User: The bacteriophage Gp15 protein offers greasy helical surfaces bordered by highly charged loops. How can a 64-residue minibinder cover the first while accommodating the second?
Target: MFNVMLDELPDMWEGFPIDTDFRIGVQISQIMEDKDLSDNEKWGTSAELLFRGIRPDPPYYYDAIMWFLQEWNHDNNKKSKDRTRVLDYDIDQWRLYSAFKAQYGIDLNTVNMHYWQFMGMLTTLNECAFTRVVDVRLKKLRSNMTKEENQILKDQKTIYGLEQPQEQISEDEKVKKREALELFEKMRKAQS
Starting binder: MTLDDIKSDKQIFTSAEAREIIADAVDDPEGRLELADLVAGGPTTGLEIRQLILHHHLANQFAR

The predicted pose of the binder on its target:
């Protein structure tokens, strides 16, 4: 069991050196959410950011990237299908910057910080502008609310809401992942 | 109860109230059960509930 107080934060994936700066995690997260990129573009671009020179074979990119993005959370390796987006690093940039400065004394523009440390601190923020925006993104319209209450929430969601892609593992995503792995294999063979 | 009922970080909720707030913020049955277990031990603060919900969504936002 990983323990941030006892264990060193990782700087390798399966023996391959990685760049663990939180900005790398932010950029990879944005790449994974970019609707204009194919799966091949997502995995390839993310691997170029993650690995310091020597990289594993392309069929392993997905595993390394998902490990880096997700394994800061050792306690609950749940099989949840809830892909609700609550954070956008562009839209929320000043909310996050202000929160870390106010609550931790950390200047995100200048600090050196491991991505897993950043995620741990992000998930433990006290109440702030960012957490209230997250609340708006999560609240649901309900029949037991007045029309006025529902209209206020609709207005708030127009201002603060995020587009909610299907982050679940769909048949389309399974096909795209398979095709991306096949393309990487073809590209690797063509280079040999 | 809903996320809107958390008016401050220091507010205290019973386990039952915390479970209702979690069910409001988390659509997945398995996620609801996991978070409910984390608050089952007794009273929970608004801060803790909000942190658990945020942690859940950030941990699950990408396809596995």
């Amino acid at each position: 069991m990983f323990n941030v107080m006892l264990d060193e934060l990782p700087d390798m994936w399966e023996g391959f050196p990685i760049d663990t700066d939180f900005r790398i995690g932010v950029q990879i997260s944005q790449i994974m959410e970019d609707k204009d990129l194919s799966d091949n573009e997502k995995w390839g671009t993310s691997a170029e950011l993650l690995f310091r020179g020597i990289r594993p074979d392309p069929p392993y990119y997905y595993d390394a990237i998902m490990w880096f993005l997700q394994e800061w959370n050792h306690d609950n390796n749940k099989k949840s299908k809830d892909r609700t987006r609550v954070l956008d690093y562009d839209i929320d940039q000043w909310r996050l910057y202000s929160a870390f400065k106010a609550q931790y004394g950390i200047d995100l523009n200048t600090v050196n910080m491991h991505y897993w440390q950043f995620m741990g601190m992000l998930t433990t923020l006290n109440e702030c502008a960012f957490t209230r925006v997250v609340d708006v993104r999560l609240k649901k319209l309900r029949s037991n609310m007045t029309k006025e209450e529902n209209q206020i929430l609709k207005d708030q969601k127009t201002i603060y809401g995020l587009e909610q892609p299907q982050e679940q593992i769909s048949e389309d995503e399974k096909v795209k992942k398979r095709e991306a792995l096949e393309l990487f294999e073809k590209m690797r063979k063509a280079q040999s | 109860m809903t996320l809107d009922d958390i008016k401050s970080d220091k507010q205290i909720f019973t386990s039952a109230e915390a479970r209702e707030i979690i069910a409001d913020a988390v659509d997945d049955p398995e996620g609801r059960l996991e978070l409910a277990d984390l608050v089952a031990g007794g009273p929970t603060t608004g801060l803790e509930i909000r942190q658990l919900i945020l942690h859940h969504h950030l941990a699950n936002q990408f396809a596995r």

Expert: It starts by laying Leu54 and Leu58 of its third helix against nonpolar target residues, with salt bridges nearby. Every structure and binding effect here is computed, not measured.

User: Is R64V predicted to strengthen or weaken binding?

Expert: Neither; predicted binding stays about the same. The binder's terminal Arg64 only grazes target Tyr62, Lys79 and Arg83, as does valine, so little seems at stake. The starting design remains the incumbent.

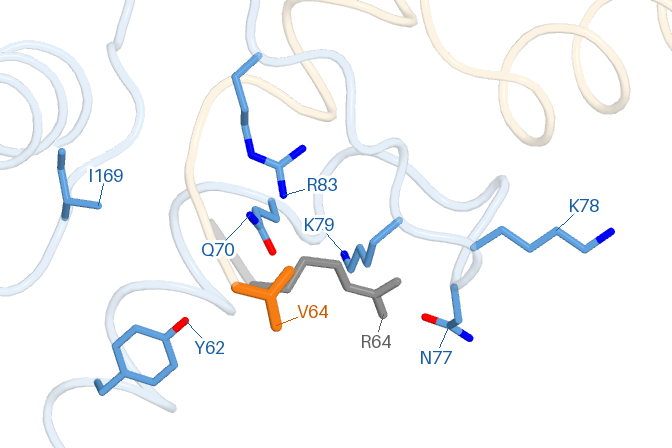
R64V near target Tyr62, Lys79 and Arg83, with the old side chain gray, the new orange and target residues blue. In every panel, a dashed line is a polar contact in that particular model; the text goes by what most predictions agree on, which may be fewer bonds.

User: Assess whether A59L is likely to gain or lose affinity.

Expert: Likely to lose it. Binder Ala59, in the third helix, rests on target Trp72 and Asn73. Leucine trades Trp72 for Gln70, and neighboring binder Leu58 loses Trp72 too, suggesting limited room.

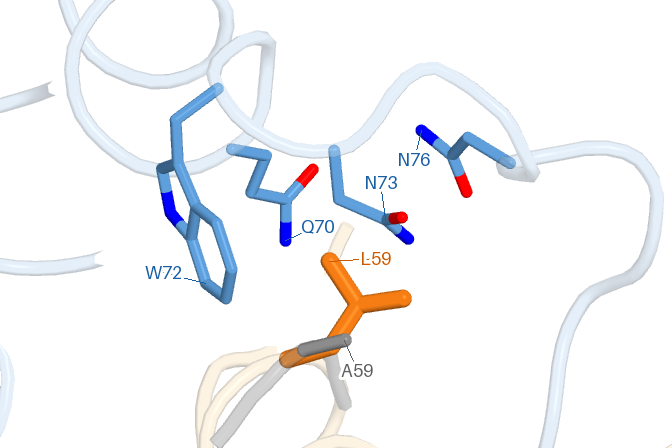
A59L beside target Gln70, Trp72 and Asn73.

User: Describe the change in predicted affinity from Q61R.

Expert: Predicted affinity rises. Gln61, in the binder's tail, hardly reaches the target. Arginine forms a salt bridge with target Glu33 and a hydrogen bond to the Leu87 backbone, apparently outweighing repulsion from target Arg85. This becomes the incumbent.

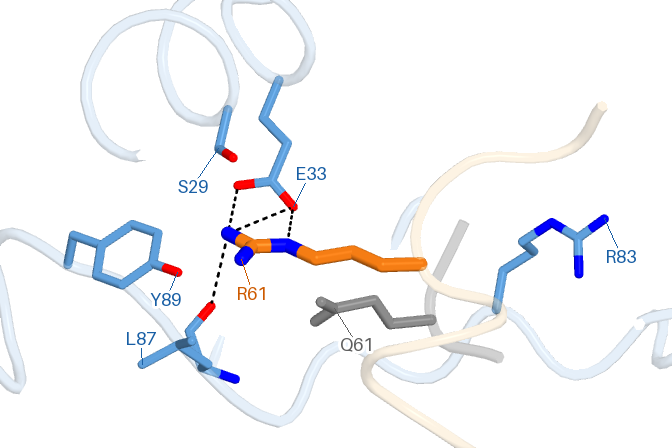
Q61R with target Glu33 and Leu87.

User: Should H55R strengthen or weaken binding?

Expert: It is predicted to strengthen it, and is kept. In the binder's third helix, arginine retains histidine's packing against target Trp72, Asn73 and Thr123 but drops the hydrogen bond to Asn73. These contacts don't explain the gain.

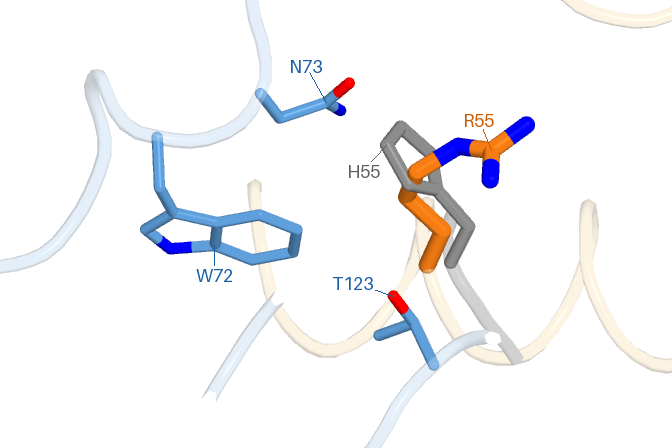
H55R against target Trp72, Asn73 and Thr123.

User: Is R50H+R64D likely to gain or lose affinity?

Expert: Likely to lose a great deal, and the binder shifts. Its third-helix Arg50 pairs with target Asp135, and in the incumbent its Arg64 engages target Tyr62, Gln70 and Glu71. Neither replacement holds a lasting contact. Both remove positive charge near a target acid, but their effects can't be separated.

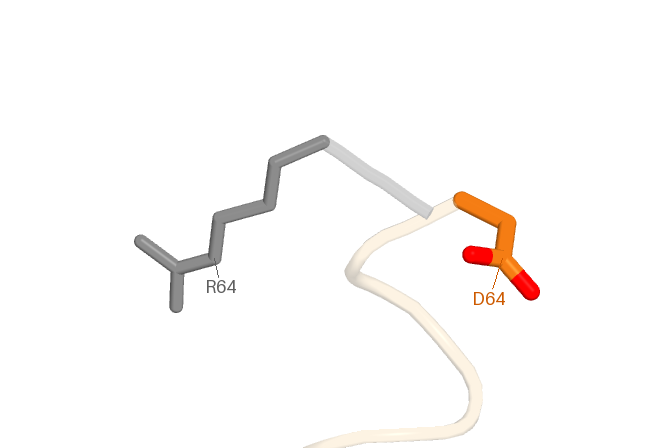
R64D, with the old binder laid onto the new pose and no target residue close enough to draw.

User: How does predicted affinity respond to L3A+N60F?

Expert: It falls sharply, again with a shifted pose. Near the binder's N-terminus, alanine gives up Leu3's packing on target Leu138 and Lys139. In the third helix, phenylalanine abandons Asn60's hydrogen bonds to target Asn76, Ser80 and Arg83, settling against Ser29, Leu69 and Gln70. Either swap could be responsible.

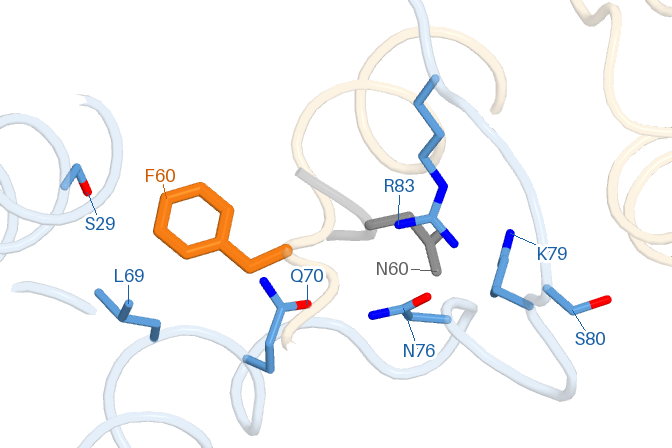
N60F among target Leu69, Gln70, Asn76 and Ser80.

User: Is Q51E expected to strengthen or weaken binding?

Expert: Expected to weaken it greatly, though the variant's position on the target is too uncertain to assign contacts. Gln51, in the binder's third helix, hydrogen-bonds to the target Thr124 backbone. Glutamate lacks the amide's donor group and adds charge, which plausibly suits that spot poorly.

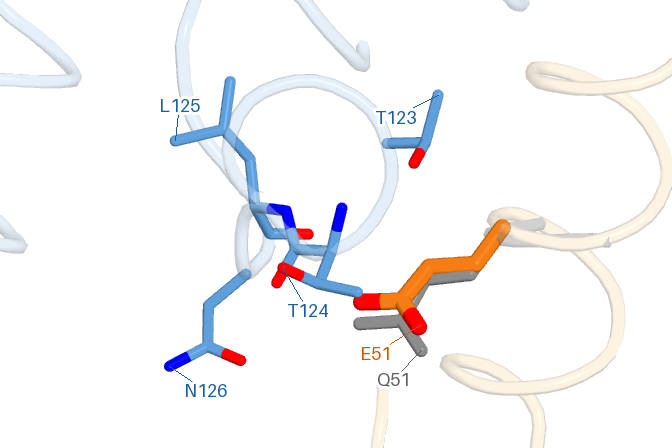
Q51E laid onto the earlier design's pose, near target Thr124 and Asn126.

User: Assess the likely effect of L3A+D27N on affinity.

Expert: A large loss is likely. Binder Ala3 again lets go of target Leu138 and Lys139. In the loop after the binder's first helix, Asn27 removes repulsion with target Asp82 and hydrogen-bonds to Thr84, but reduces the Lys140 salt bridge to a hydrogen bond. L3A is a recurring suspect, though not isolated.

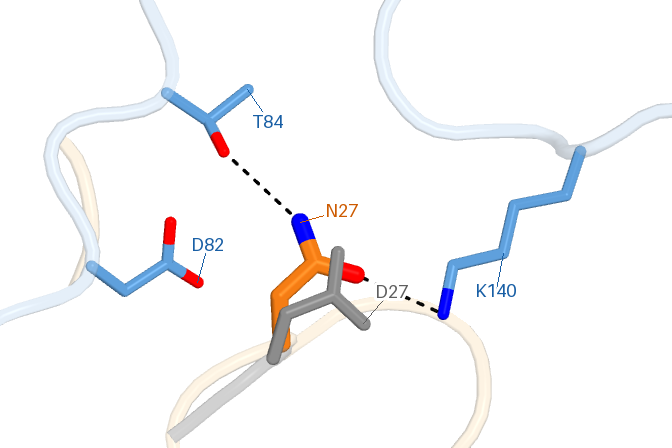
D27N with target Asp82, Thr84 and Lys140.

User: What happens to predicted affinity with L47A?

Expert: It holds steady, and the incumbent stays. Leu47, in the binder's third helix, only skims target Leu125 and Asn126, and alanine still skims Asn126, so the larger side chain seems dispensable.

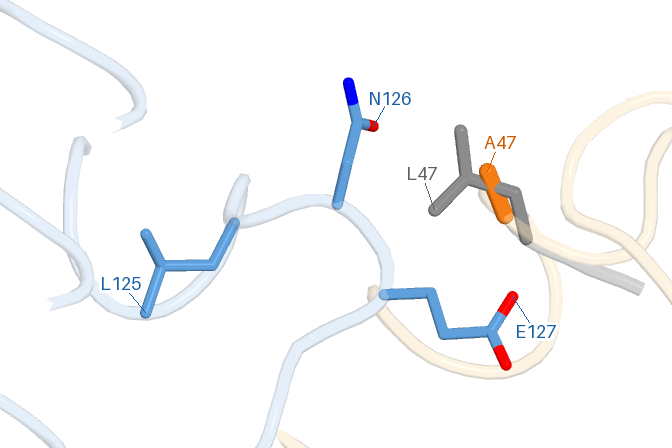
L47A near target Leu125 and Asn126.

User: Does L47Y strengthen or weaken predicted binding?

Expert: It weakens predicted binding severely. Tyrosine packs on target Thr124 and hydrogen-bonds to its backbone, while binder Gln51 loses its own bond there. The bulky ring may displace a better partner.

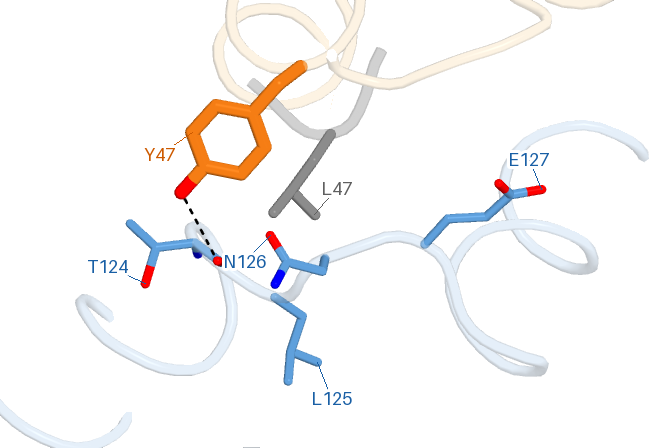
L47Y beside target Thr124 and Asn126.

User: Would R64K gain or lose affinity?

Expert: Likely neither; affinity probably holds, and the incumbent stays. Lysine loses the binder arginine's bonds to target Gln70 and Glu71, instead packing on Tyr62 and bonding through its backbone to Arg83. As with valine, the terminus appears adaptable.

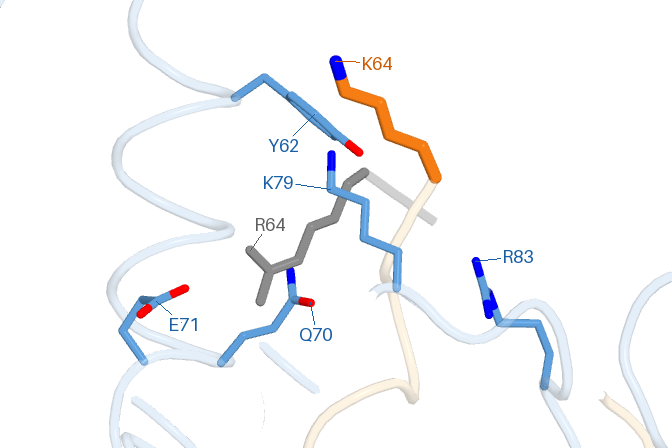
R64K among target Tyr62, Gln70, Glu71 and Arg83.

User: Describe the predicted affinity change for R32L+L47A.

Expert: Predicted affinity rises, and both swaps enter the incumbent. Arg32, in the binder's second helix, has no lasting target contact, whereas leucine packs on target Lys177 and Phe184. Binder Arg19, Ala23 and Val26 also engage that target helix. Binder Ala47 still only brushes target Asn126 and made little difference alone, so Leu32 probably drives the gain by offering a nonpolar surface.

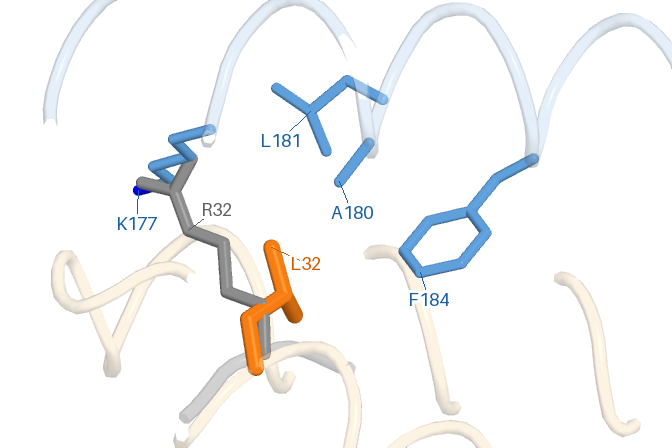
R32L near target Lys177 and Phe184, with the old binder laid onto the new pose.

User: Is L3H+R19K predicted to strengthen or weaken binding?

Expert: Predicted to weaken it greatly. Binder His3 keeps leucine's packing on target Asp135 and Leu138 and hydrogen-bonds to Asp135, while binder Arg50 loses its salt bridge there. In the binder's first helix, Lys19 loses arginine's contact with target Phe184. Competition for Asp135, lost packing or both could matter.

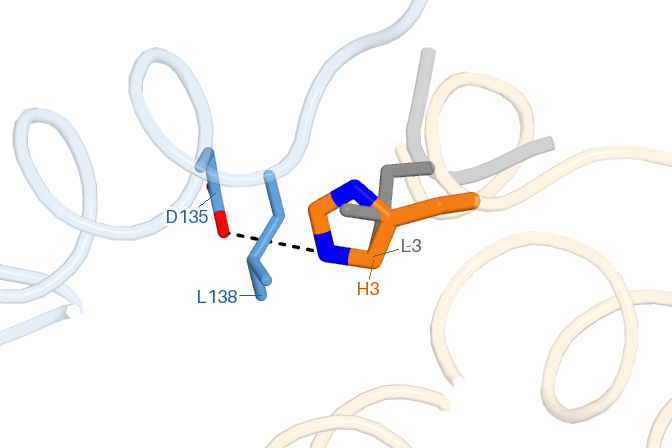
L3H against target Asp135 and Leu138.

User: Assess whether D9N+R19Y gains or loses affinity.

Expert: It likely loses heavily. In the binder's opening loop, Asn9 keeps aspartate's bond to the target Glu127 backbone without the charge repulsion. Binder Tyr19 packs on target Leu181 and Phe184, but binder Leu32 and Leu33 lose Phe184. Crowding is plausible, though neither swap is isolated.

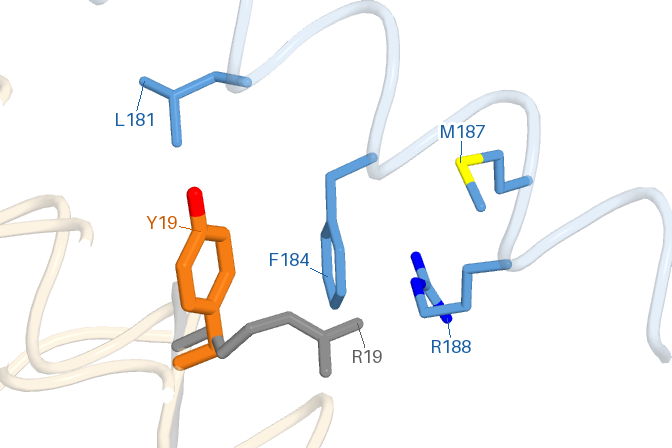
R19Y with target Leu181 and Phe184.

User: How does predicted affinity change with T2E?

Expert: It falls. Thr2, at the binder's N-terminus, scarcely meets target Arg142, and glutamate forms a salt bridge with it. Elsewhere, binder Leu32 slips from target Phe184 to Leu181. An exposed ion pair may be worth little, but the cause is unclear.

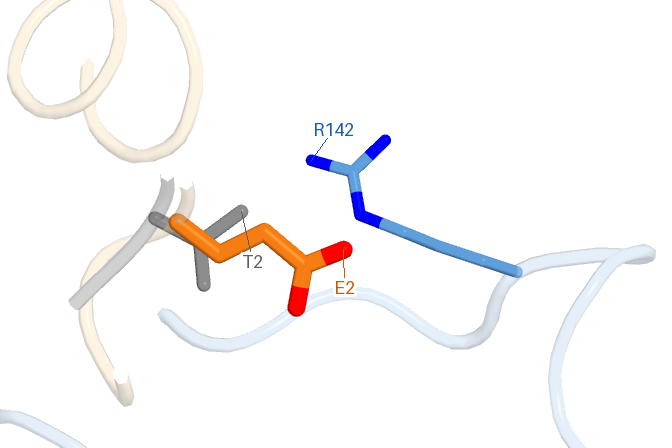
T2E beside target Arg142.

User: Should R61I strengthen or weaken binding?

Expert: It is predicted to weaken it. Isoleucine packs on target Arg83 and Arg85 but cannot make the binder arginine's bonds to target Glu33 and Leu87. Together with glutamine's showing, this suggests the position needs both reach and positive charge.

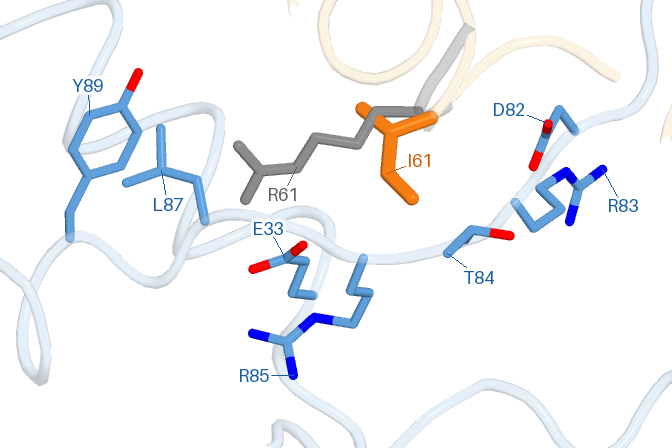
R61I among target Glu33, Arg83, Arg85 and Leu87.

User: Is F62L likely to gain or lose affinity?

Expert: Likely to lose it. Phe62, in the binder's tail, packs on target Ser29, Met32, Glu33, Met66 and Leu69. Leucine loses both methionines and the backbone bond to target Gln70, probably underfilling the pocket.

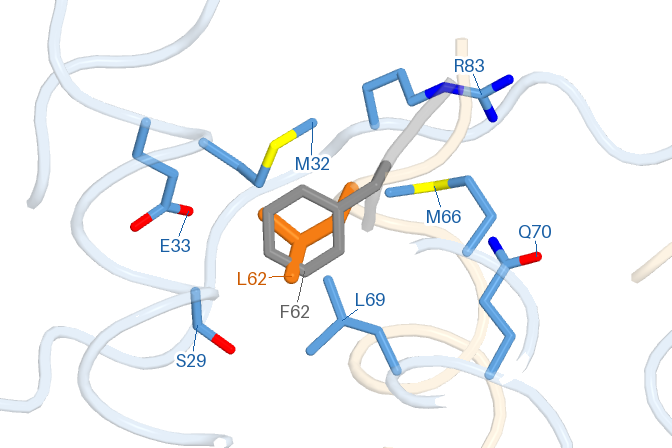
F62L among target Met32, Met66 and Leu69.

User: Which design comes out best?

Expert: The one carrying R32L+L47A+H55R+Q61R, predicted to bind far better than the start, with a confidently modelled interface.
Final binder: MTLDDIKSDKQIFTSAEAREIIADAVDDPEGLLELADLVAGGPTTGAEIRQLILRHHLANRFAR

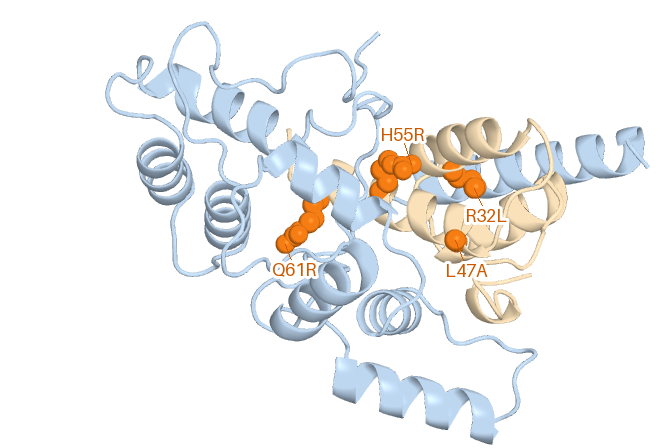
The final complex, with the target pale blue, the binder pale orange and side chains that differ from the start as orange spheres.

User: What does this target want from a binder?

Expert: The predictions favor a nonpolar core, with binder Leu54 on target Phe130 and Val134 and binder Leu58 on target Trp72 and Met119, though neither is varied here. They favor an aromatic ring at binder position 62 for the methionine pocket, leucine at 32 against target Phe184, and a small residue at 59. Among the binder's polar positions, they favor arginine at 61 for target Glu33, arginine at 55 against target Trp72, and glutamine at 51 for the target Thr124 backbone.

Binder Leu3, Asp9, Arg19, Asp27, Arg50 and Asn60 seem worth keeping, although each is changed only alongside another swap. Binder position 64 tolerates valine or lysine, and 47 tolerates alanine. The predictions argue against glutamate at binder positions 2 and 51, a bulky ring at 47, and new contacts that come at the expense of established ones.